The starting design was a nanobody (VHH) set against UDP-4-amino-4,6-dideoxy-N-acetyl-beta-L-altrosamine N-acetyltransferase from an unclassified Janthinobacterium, with all three CDRs gathered around the target's N-terminal segment. All structures and binding effects described here were computed and would need testing at the bench. Numbering is sequential along each chain and follows no antibody scheme.

Target sequence: MPSFADYSLRRIKASDRDLLRTWRNKDNIRENMYTDHIIGELEHNKWFEKALLDTVNHYFVFEYQERPVGFVSFTKVNVLDRRSDWAFYLGETDVPKGSGSAMEYFALVQAFEVLNFRKLCCEVFSFNQLVVNLHKKFGFQQEGLFKQHMKKSESFQDVVALALFDTEWVASKNTLFNRCFR

Starting nanobody: QVQLVESGGGLVQAGGSLRLSCAASERILSRGVAGWFRQAPGKEREFVAAISRYPDETDYADSVKGRFTISRDNNKNTISLQMNSLKPEDTAVYYCAATNMYIPLGAESLYYHWGQGTQVTVSS

Predicted structure:
């Protein structure tokens, strides 16, 4: 298991622009996202400049020993309901085993303890069993199934809606820490 | 475990200066937020200063602004607190603290790693 101290989560910064586009365009990342086309430089730069200035949504880079390795976002933030959607991915493969779980742990601390969200939601293609199972291990529960919701390749794919509440996080975070870190 | 070790405390006359240093057993002081808290006898621990890796920000308690300067040396894996124009009310145990998360700089409960503290005494 990796050490908690080897990882960090920081806000995106201007120097991340090209790296985030490179990551997002990798086949294994793109195939698991709603947007599947190759993202051009102009399209990405418009999104990135908006993300840098966004005071409602939150965008982070996950690092291993100060090297960028992943991306975490909180979007569709509803301030009054203290609810947010989130998404994540590892952009690098040369990371310790368990880095995906480490990233989820850091993201949940950020969501529930720093950003003070009450409810955290995500939508995951049903075929992405690795991510669905990972979220369930962290206590996410399925709230819905959107049948044949989005076209991928030549067929329409189911989407699983998952959610986790702050009270469930507080109850389980110590156990999850011990499962993620040595 | 991450261990933080403060040094540079001591006795100084009012108006004098001290420089505190904090070293970490692992590279934690360059991975998030690091800072200084202090506790005078019979009082609650209070925020003094902090520095964030990104955005590159510093923050100070109002009572120390203009007199104290926090700095970070990533090569040495240390942070320092330069304390000038010291007053008797600055007398306290000073603690180094750190987190590898992006947090509000004064949010004491979100600092996961703490040092043992170093005594600073400012005489009249």
């Amino acid at each position: 298991m990796p050490s908690f101290a080897d990882y960090s989560l920081r806000r995106i910064k201007a120097s991340d622009r090209d790296l985030l586009r490179t990551w997002r365009n990798k086949d294994n990342i793109r195939e698991n996202m709603y947007t599947d086309h190759i993202i051009g430089e102009l399209e990405h730069n418009k999104w990135f400049e908006k993300a840098l200035l966004d005071t409602v949504n939150h965008y982070f880079v996950f690092e291993y020993q100060e090297r960028p390795v992943g991306f975490v976002s909180f979007t569709k933030v509803n301030v009054l309901d203290r609810r947010s959607d989130w998404a994540f991915y590892l952009g690098e493969t040369d990371v310790p085993k368990g880095s995906g779980s480490a990233m989820e742990y850091f993201a949940l601390v950020q969501a529930f303890e720093v950003l003070n969200f009450r409810k955290l939601c995500c939508e995951v293609f049903s075929f992405n069993q690795l991510v669905v199972n990972l979220h369930k291990k962290f206590g996410f529960q399925q709230e819905g199934l959107f049948k044949q919701h989005m076209k991928k390749s030549e067929s329409f794919q189911d989407v699983v809606a998952l959610a986790l509440f702050d009270t469930e996080w507080v109850a389980s975070k110590n156990t999850l820490f011990n499962r993620c870190f040595r | 475990q991450v261990q933080l070790v403060e040094s540079g405390g001591g006795l100084v006359q009012a108006g004098g200066s001290l420089r505190l240093s904090c070293a970490a057993s692992e590279r934690i002081l360059s991975r998030g937020v690091a800072g200084w808290f202090r506790q005078a006898p019979g009082k609650e621990r209070e925020f003094v200063a902090a520095i964030s890796r990104y955005p590159d920000e510093t923050d100070y308690a109002d009572s120390v602004k203009g007199r104290f300067t926090i700095s970070r040396d990533n090569n040495k894996n240390t942070i320092s607190l330069q304390m000038n124009s010291l007053k008797p009310e600055d007398t306290a145990v000073y603690y180094c603290a750190a987190t590898n998360m992006y947090i509000p700089l004064g949010a004491e409960s979100l600092y996961y790693h703490w040092g043992q503290g170093t005594q600073v005494t400012v005489s009249s």

In CDR3, binder N100 hydrogen-bonded to the backbone of target F4 and Y7, and both N100 and Y102 paired their main chains with target strand residue L9. Binder M101 lay against a target helix at F106, V109 and Q110, L110 met the same helix at E113 and V114, and Y112 rested on target F4. In CDR1, R31 formed salt bridges with target D6 and E66. In CDR2, R53 paired with target E63, while Y54 and P55 leaned on target R11.

The first design combined N100R and Y102S, and its predicted binding fell far below that of the start. No reliable pose emerged, so the new contacts were unknown. Arginine may have been too long for the asparagine's place beside the target backbone, and serine lacked the ring that had lain against target R11 and F60, but the two effects could not be separated.

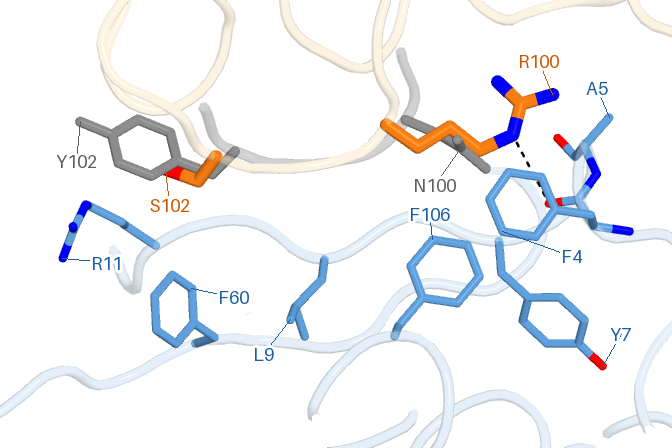
Binder mutations N100R and Y102S near target F4, Y7, L9, R11 and F60, with old side chains in gray, new ones in orange and target residues in blue. Dashes in these pictures mark polar contacts in a single prediction; the text goes by what most predictions agree on, which may be fewer bonds.

Together, P55D, Y102I and Y112T hurt predicted binding severely. Again the nanobody could not be placed with confidence. The mutations removed rings that had rested on target R11, F60 and F4, so lost packing was a plausible cause, though no single position could be blamed. The start remained the running best.

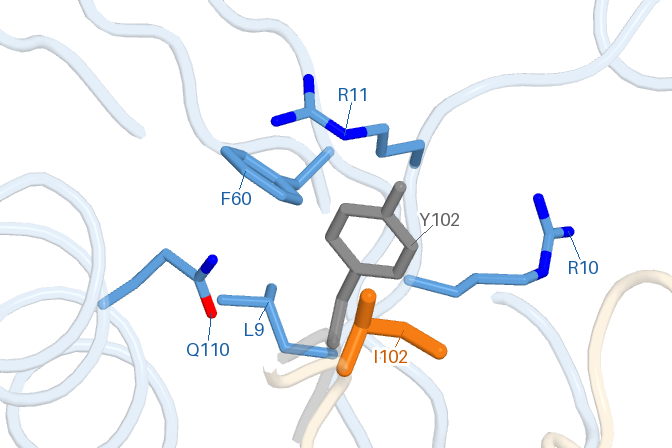
Binder mutation Y102I beside target L9, R10, R11, F60 and Q110.

The Y112F variant was predicted to gain affinity and became the running best. Phenylalanine lay against target F4 just as tyrosine had, and the only contact lost was between binder R31 and target Q65. The contacts did not explain the gain, although a ring without a hydroxyl may have been cheaper to bury against a nonpolar partner.

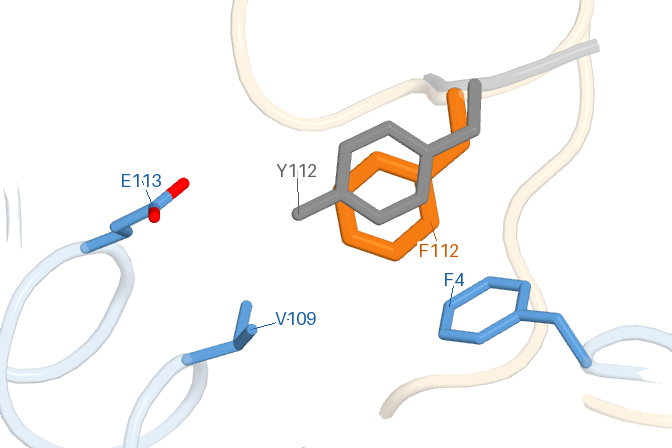
Binder mutation Y112F with target F4, V109 and E113.

With that design as the baseline, F112V lowered the computed affinity. Valine kept no lasting hold on the target, and new contacts elsewhere, including a backbone hydrogen bond from binder R31 to target S8, did not compensate. Hydrophobicity alone seemed insufficient here, since the side chain also had to reach target F4.

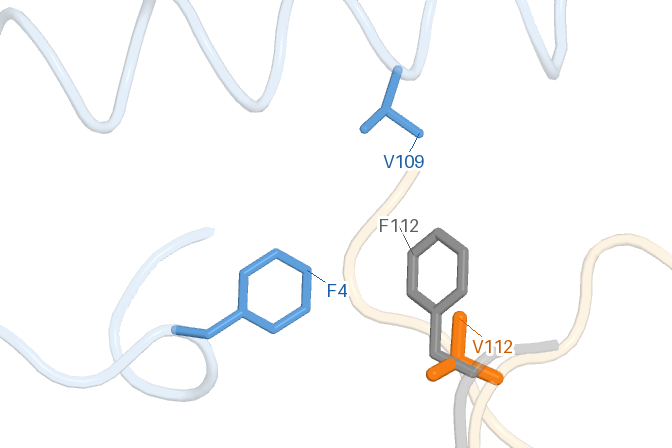
Binder mutation F112V with target F4 and V109.

Swapping in L110I gave a weaker binder in the prediction. Isoleucine touched target E113 and V114 as leucine had, and the binder even added contacts elsewhere, such as F112 against target V109. The contacts left the loss unexplained, but branching next to the backbone may have suited this part of CDR3 less well.

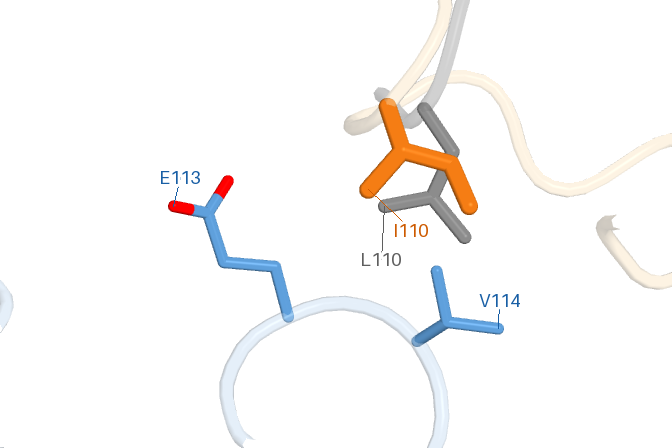
Binder mutation L110I against target E113 and V114.

For R53H with F112W, the computed verdict was roughly neutral, and the running best stood. Histidine gave up the salt bridge to target E63 but also escaped the nearby positive charges of target R10 and K13. Tryptophan spread from target F4 onto F106 and V109, and binder H113 came against F4. Either both mutations mattered little or their effects cancelled.

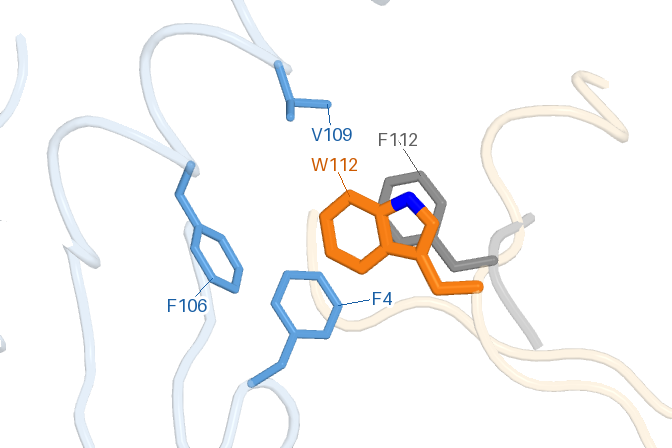
Binder mutation F112W among target F4, F106 and V109.

When E26G and N100Q were examined together, the result was a predicted gain, and both were carried forward. Glutamine preserved the hydrogen bonds to the backbone of target F4 and Y7 and the pairing with L9, while its longer side chain also pressed against Y7. Glycine removed a glutamate that had only grazed target S3 and A5 and, in the starting design, had lain near the negative charge of D6. Binder Y102 gained a hydrogen bond to target R11, while S30 lost one to target E66. A closer fit and reduced repulsion were both possible reasons, and neither mutation was tested alone.

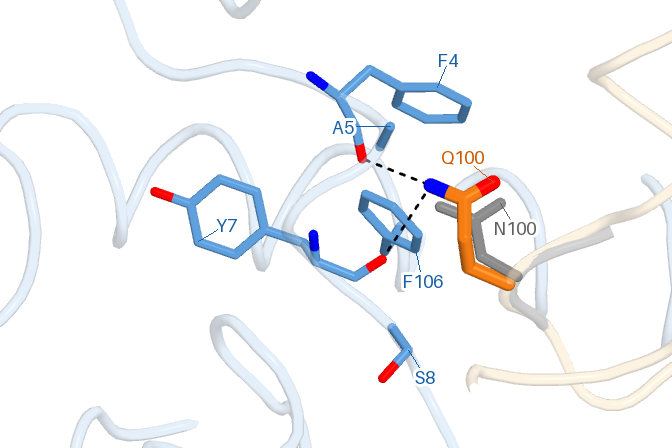
Binder mutation N100Q with target F4, A5, Y7, S8 and F106.

The M101L mutation was about neutral for predicted binding and was not adopted at this step. Leucine kept target F106 and V109 and traded Q110 for L9. This largely nonpolar patch appeared to accept either of these similarly sized aliphatic side chains.

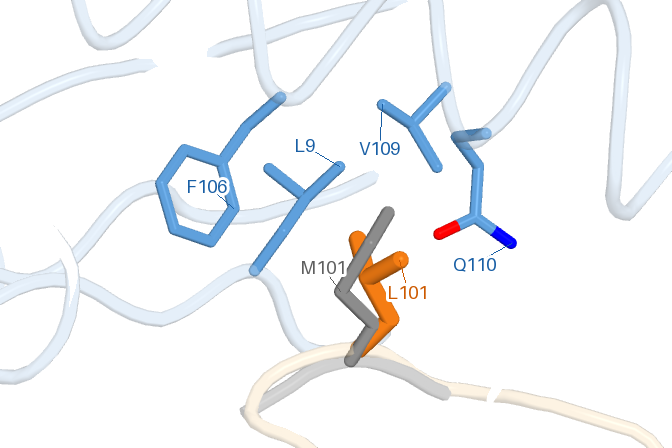
Binder mutation M101L among target L9, F106, V109 and Q110.

The R27E variant was expected to lose affinity. In the running best, binder R27 lay against target E66 and formed a salt bridge with it, whereas glutamate brought a negative charge to the same spot. Binder S30 regained its hydrogen bond to E66, but Y54 and Y102 lost contacts with target R11. Turning attraction into repulsion was the simplest explanation.

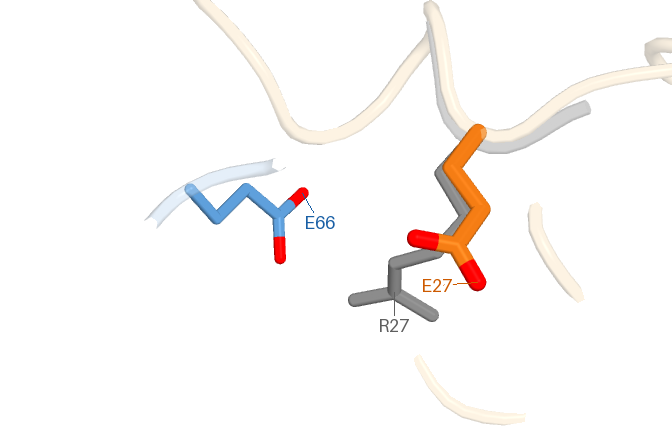
Binder mutation R27E next to target E66.

Measured against the running best in the model, Q100L, M101L and F112Y together lowered affinity sharply. L100 kept the main-chain pairing with target L9, but with no side-chain amide it could not hydrogen-bond to the backbone of F4 and Y7. Y112 left target F4 for V109 and a hydrogen bond with E113. Since M101L alone had been neutral, suspicion fell on the other two mutations, in unknown proportion.

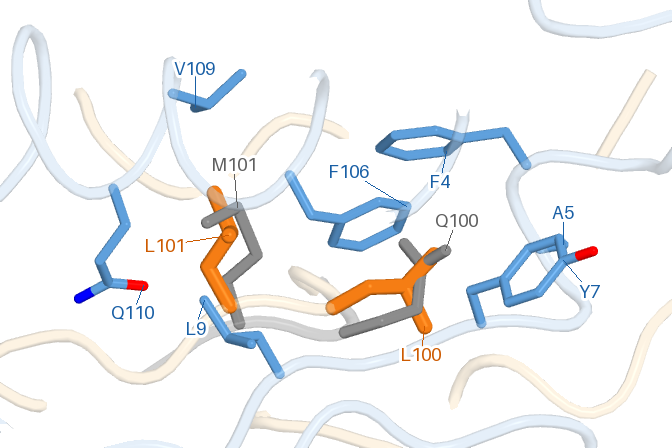
Binder mutations Q100L and M101L with target F4, Y7, L9, F106 and V109.

With R31W swapped in, the nanobody was modelled as a weaker binder. Arginine had bridged target D6 and E66 and hydrogen-bonded to the backbone of A5. Tryptophan made no persistent contact, and binder I28 also came away from A5. This acidic edge of the site seemed to need a flexible, positive side chain, for which aromatic bulk was no substitute.

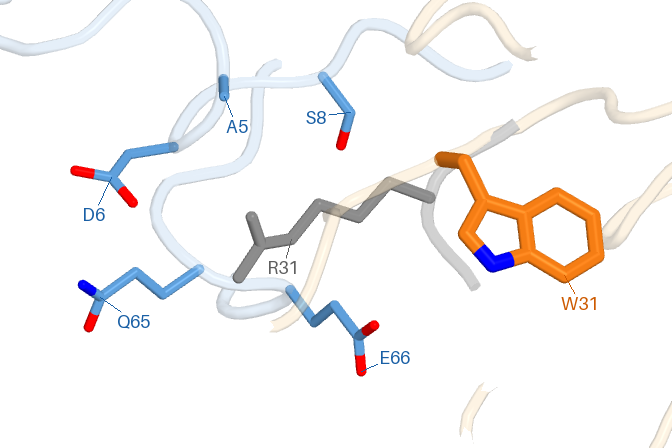
Binder mutation R31W near target A5, D6 and E66.

The pair M101Y and H113M was judged strongly destabilizing for predicted binding. Tyrosine retained target F106 and V109 but exchanged Q110 for F4, and methionine lost the contact that H113 had made with F4 in the running best. Binder L110 also slipped off target E113, and Y102 lost its hydrogen bond to target R11. A large, rigid ring at position 101 may have displaced the loop, although H113M could also have been responsible.

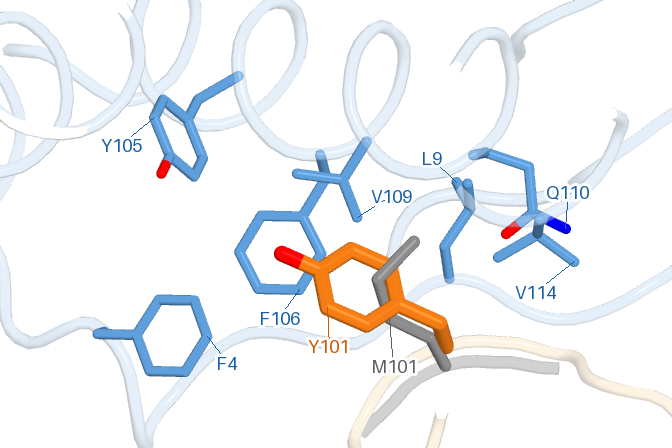
Binder mutation M101Y with target F4, F106, V109 and Q110.

Binding was next computed for M101L with F112A, and the result was a large loss. Leucine made the same contacts as it had alone, but alanine scarcely reached target F4. Binder Q100 lost its hydrogen bond to the backbone of target Y7, and Y102 lost its bond to R11. Given the neutrality of M101L, removal of the ring was the likely cause, in keeping with the valine result.

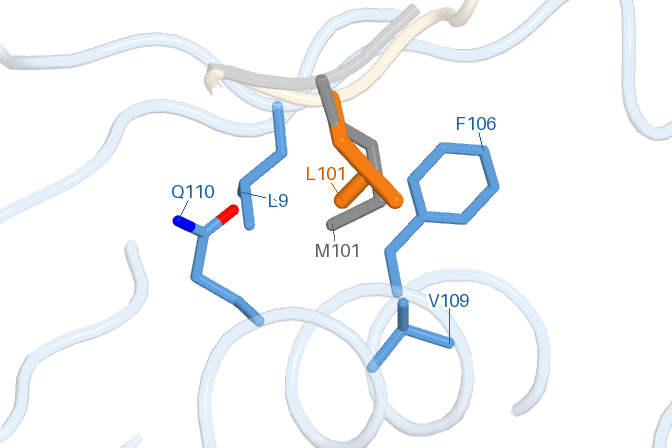
Binder mutation M101L beside target L9, F106, V109 and Q110.

In combination, D56E, T99V and M101L helped predicted binding, and all three entered the running best. Neither position 56 nor position 99 held steady contact with the target, before or after. L101 now covered target L9, F106, V109 and Q110, binder V2 and Q100 reached target A5, and F112 reached target F177, although Y102 lost its hydrogen bond to R11. Because M101L alone had made no difference, one or both of the other mutations probably acted indirectly, perhaps by adjusting how the loops sat.

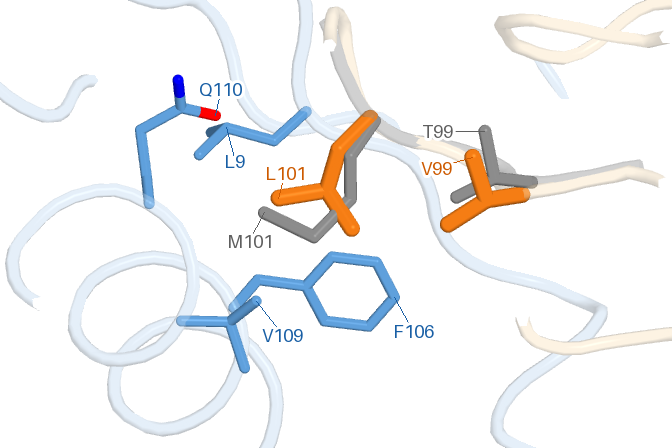
Binder mutations M101L and T99V, shown with target L9, F106, V109 and Q110.

The L101S variant was predicted to lose affinity and was not kept. Serine only brushed target L9, F106 and Q110 and no longer met V109, while binder Y54 lost a hydrogen bond to the backbone of target I12. A small polar side chain presumably left uncovered the surface that methionine or leucine had filled.

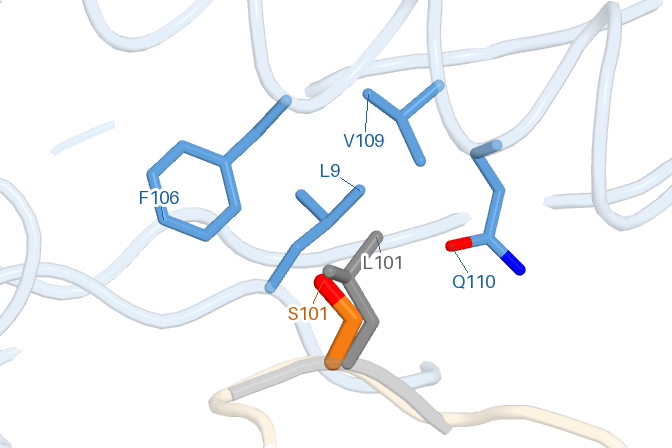
Binder mutation L101S with target L9, F106, V109 and Q110.

The best design overall therefore carried E26G, D56E, T99V, N100Q, M101L and Y112F. Its predicted binding was far better than that of the start, and its interface was modelled with confidence.

Final nanobody: QVQLVESGGGLVQAGGSLRLSCAASGRILSRGVAGWFRQAPGKEREFVAAISRYPEETDYADSVKGRFTISRDNNKNTISLQMNSLKPEDTAVYYCAAVQLYIPLGAESLYFHWGQGTQVTVSS

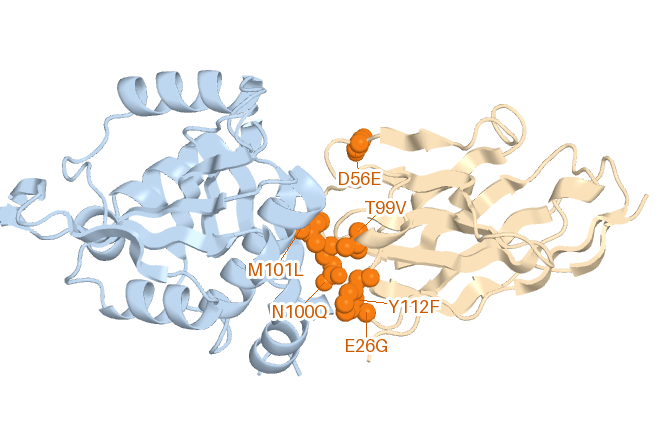
The whole final complex, with the target in pale blue, the binder in pale orange and side chains that differ from the start as orange spheres.

Against this target, the predictions favored a CDR3 that paired with the strand at L9 and covered the neighbouring nonpolar surface. Binder position 100 did best with an amide able to hydrogen-bond to the backbone of target F4 and Y7. Position 101 suited leucine or methionine against target F106 and V109, and position 110 preferred leucine to isoleucine against E113 and V114. Position 112 needed a large ring on target F4, with phenylalanine preferred to tyrosine. Y102 on target R11 appeared worth keeping, though it was never mutated alone. In CDR1, the predictions favored arginines at 27 and 31, facing the acidic patch of target D6 and E66. They disfavored charge reversal or loss at that patch and small side chains at 101 or 112, and, less conclusively, a non-amide residue at 100 or a bulky ring at 101.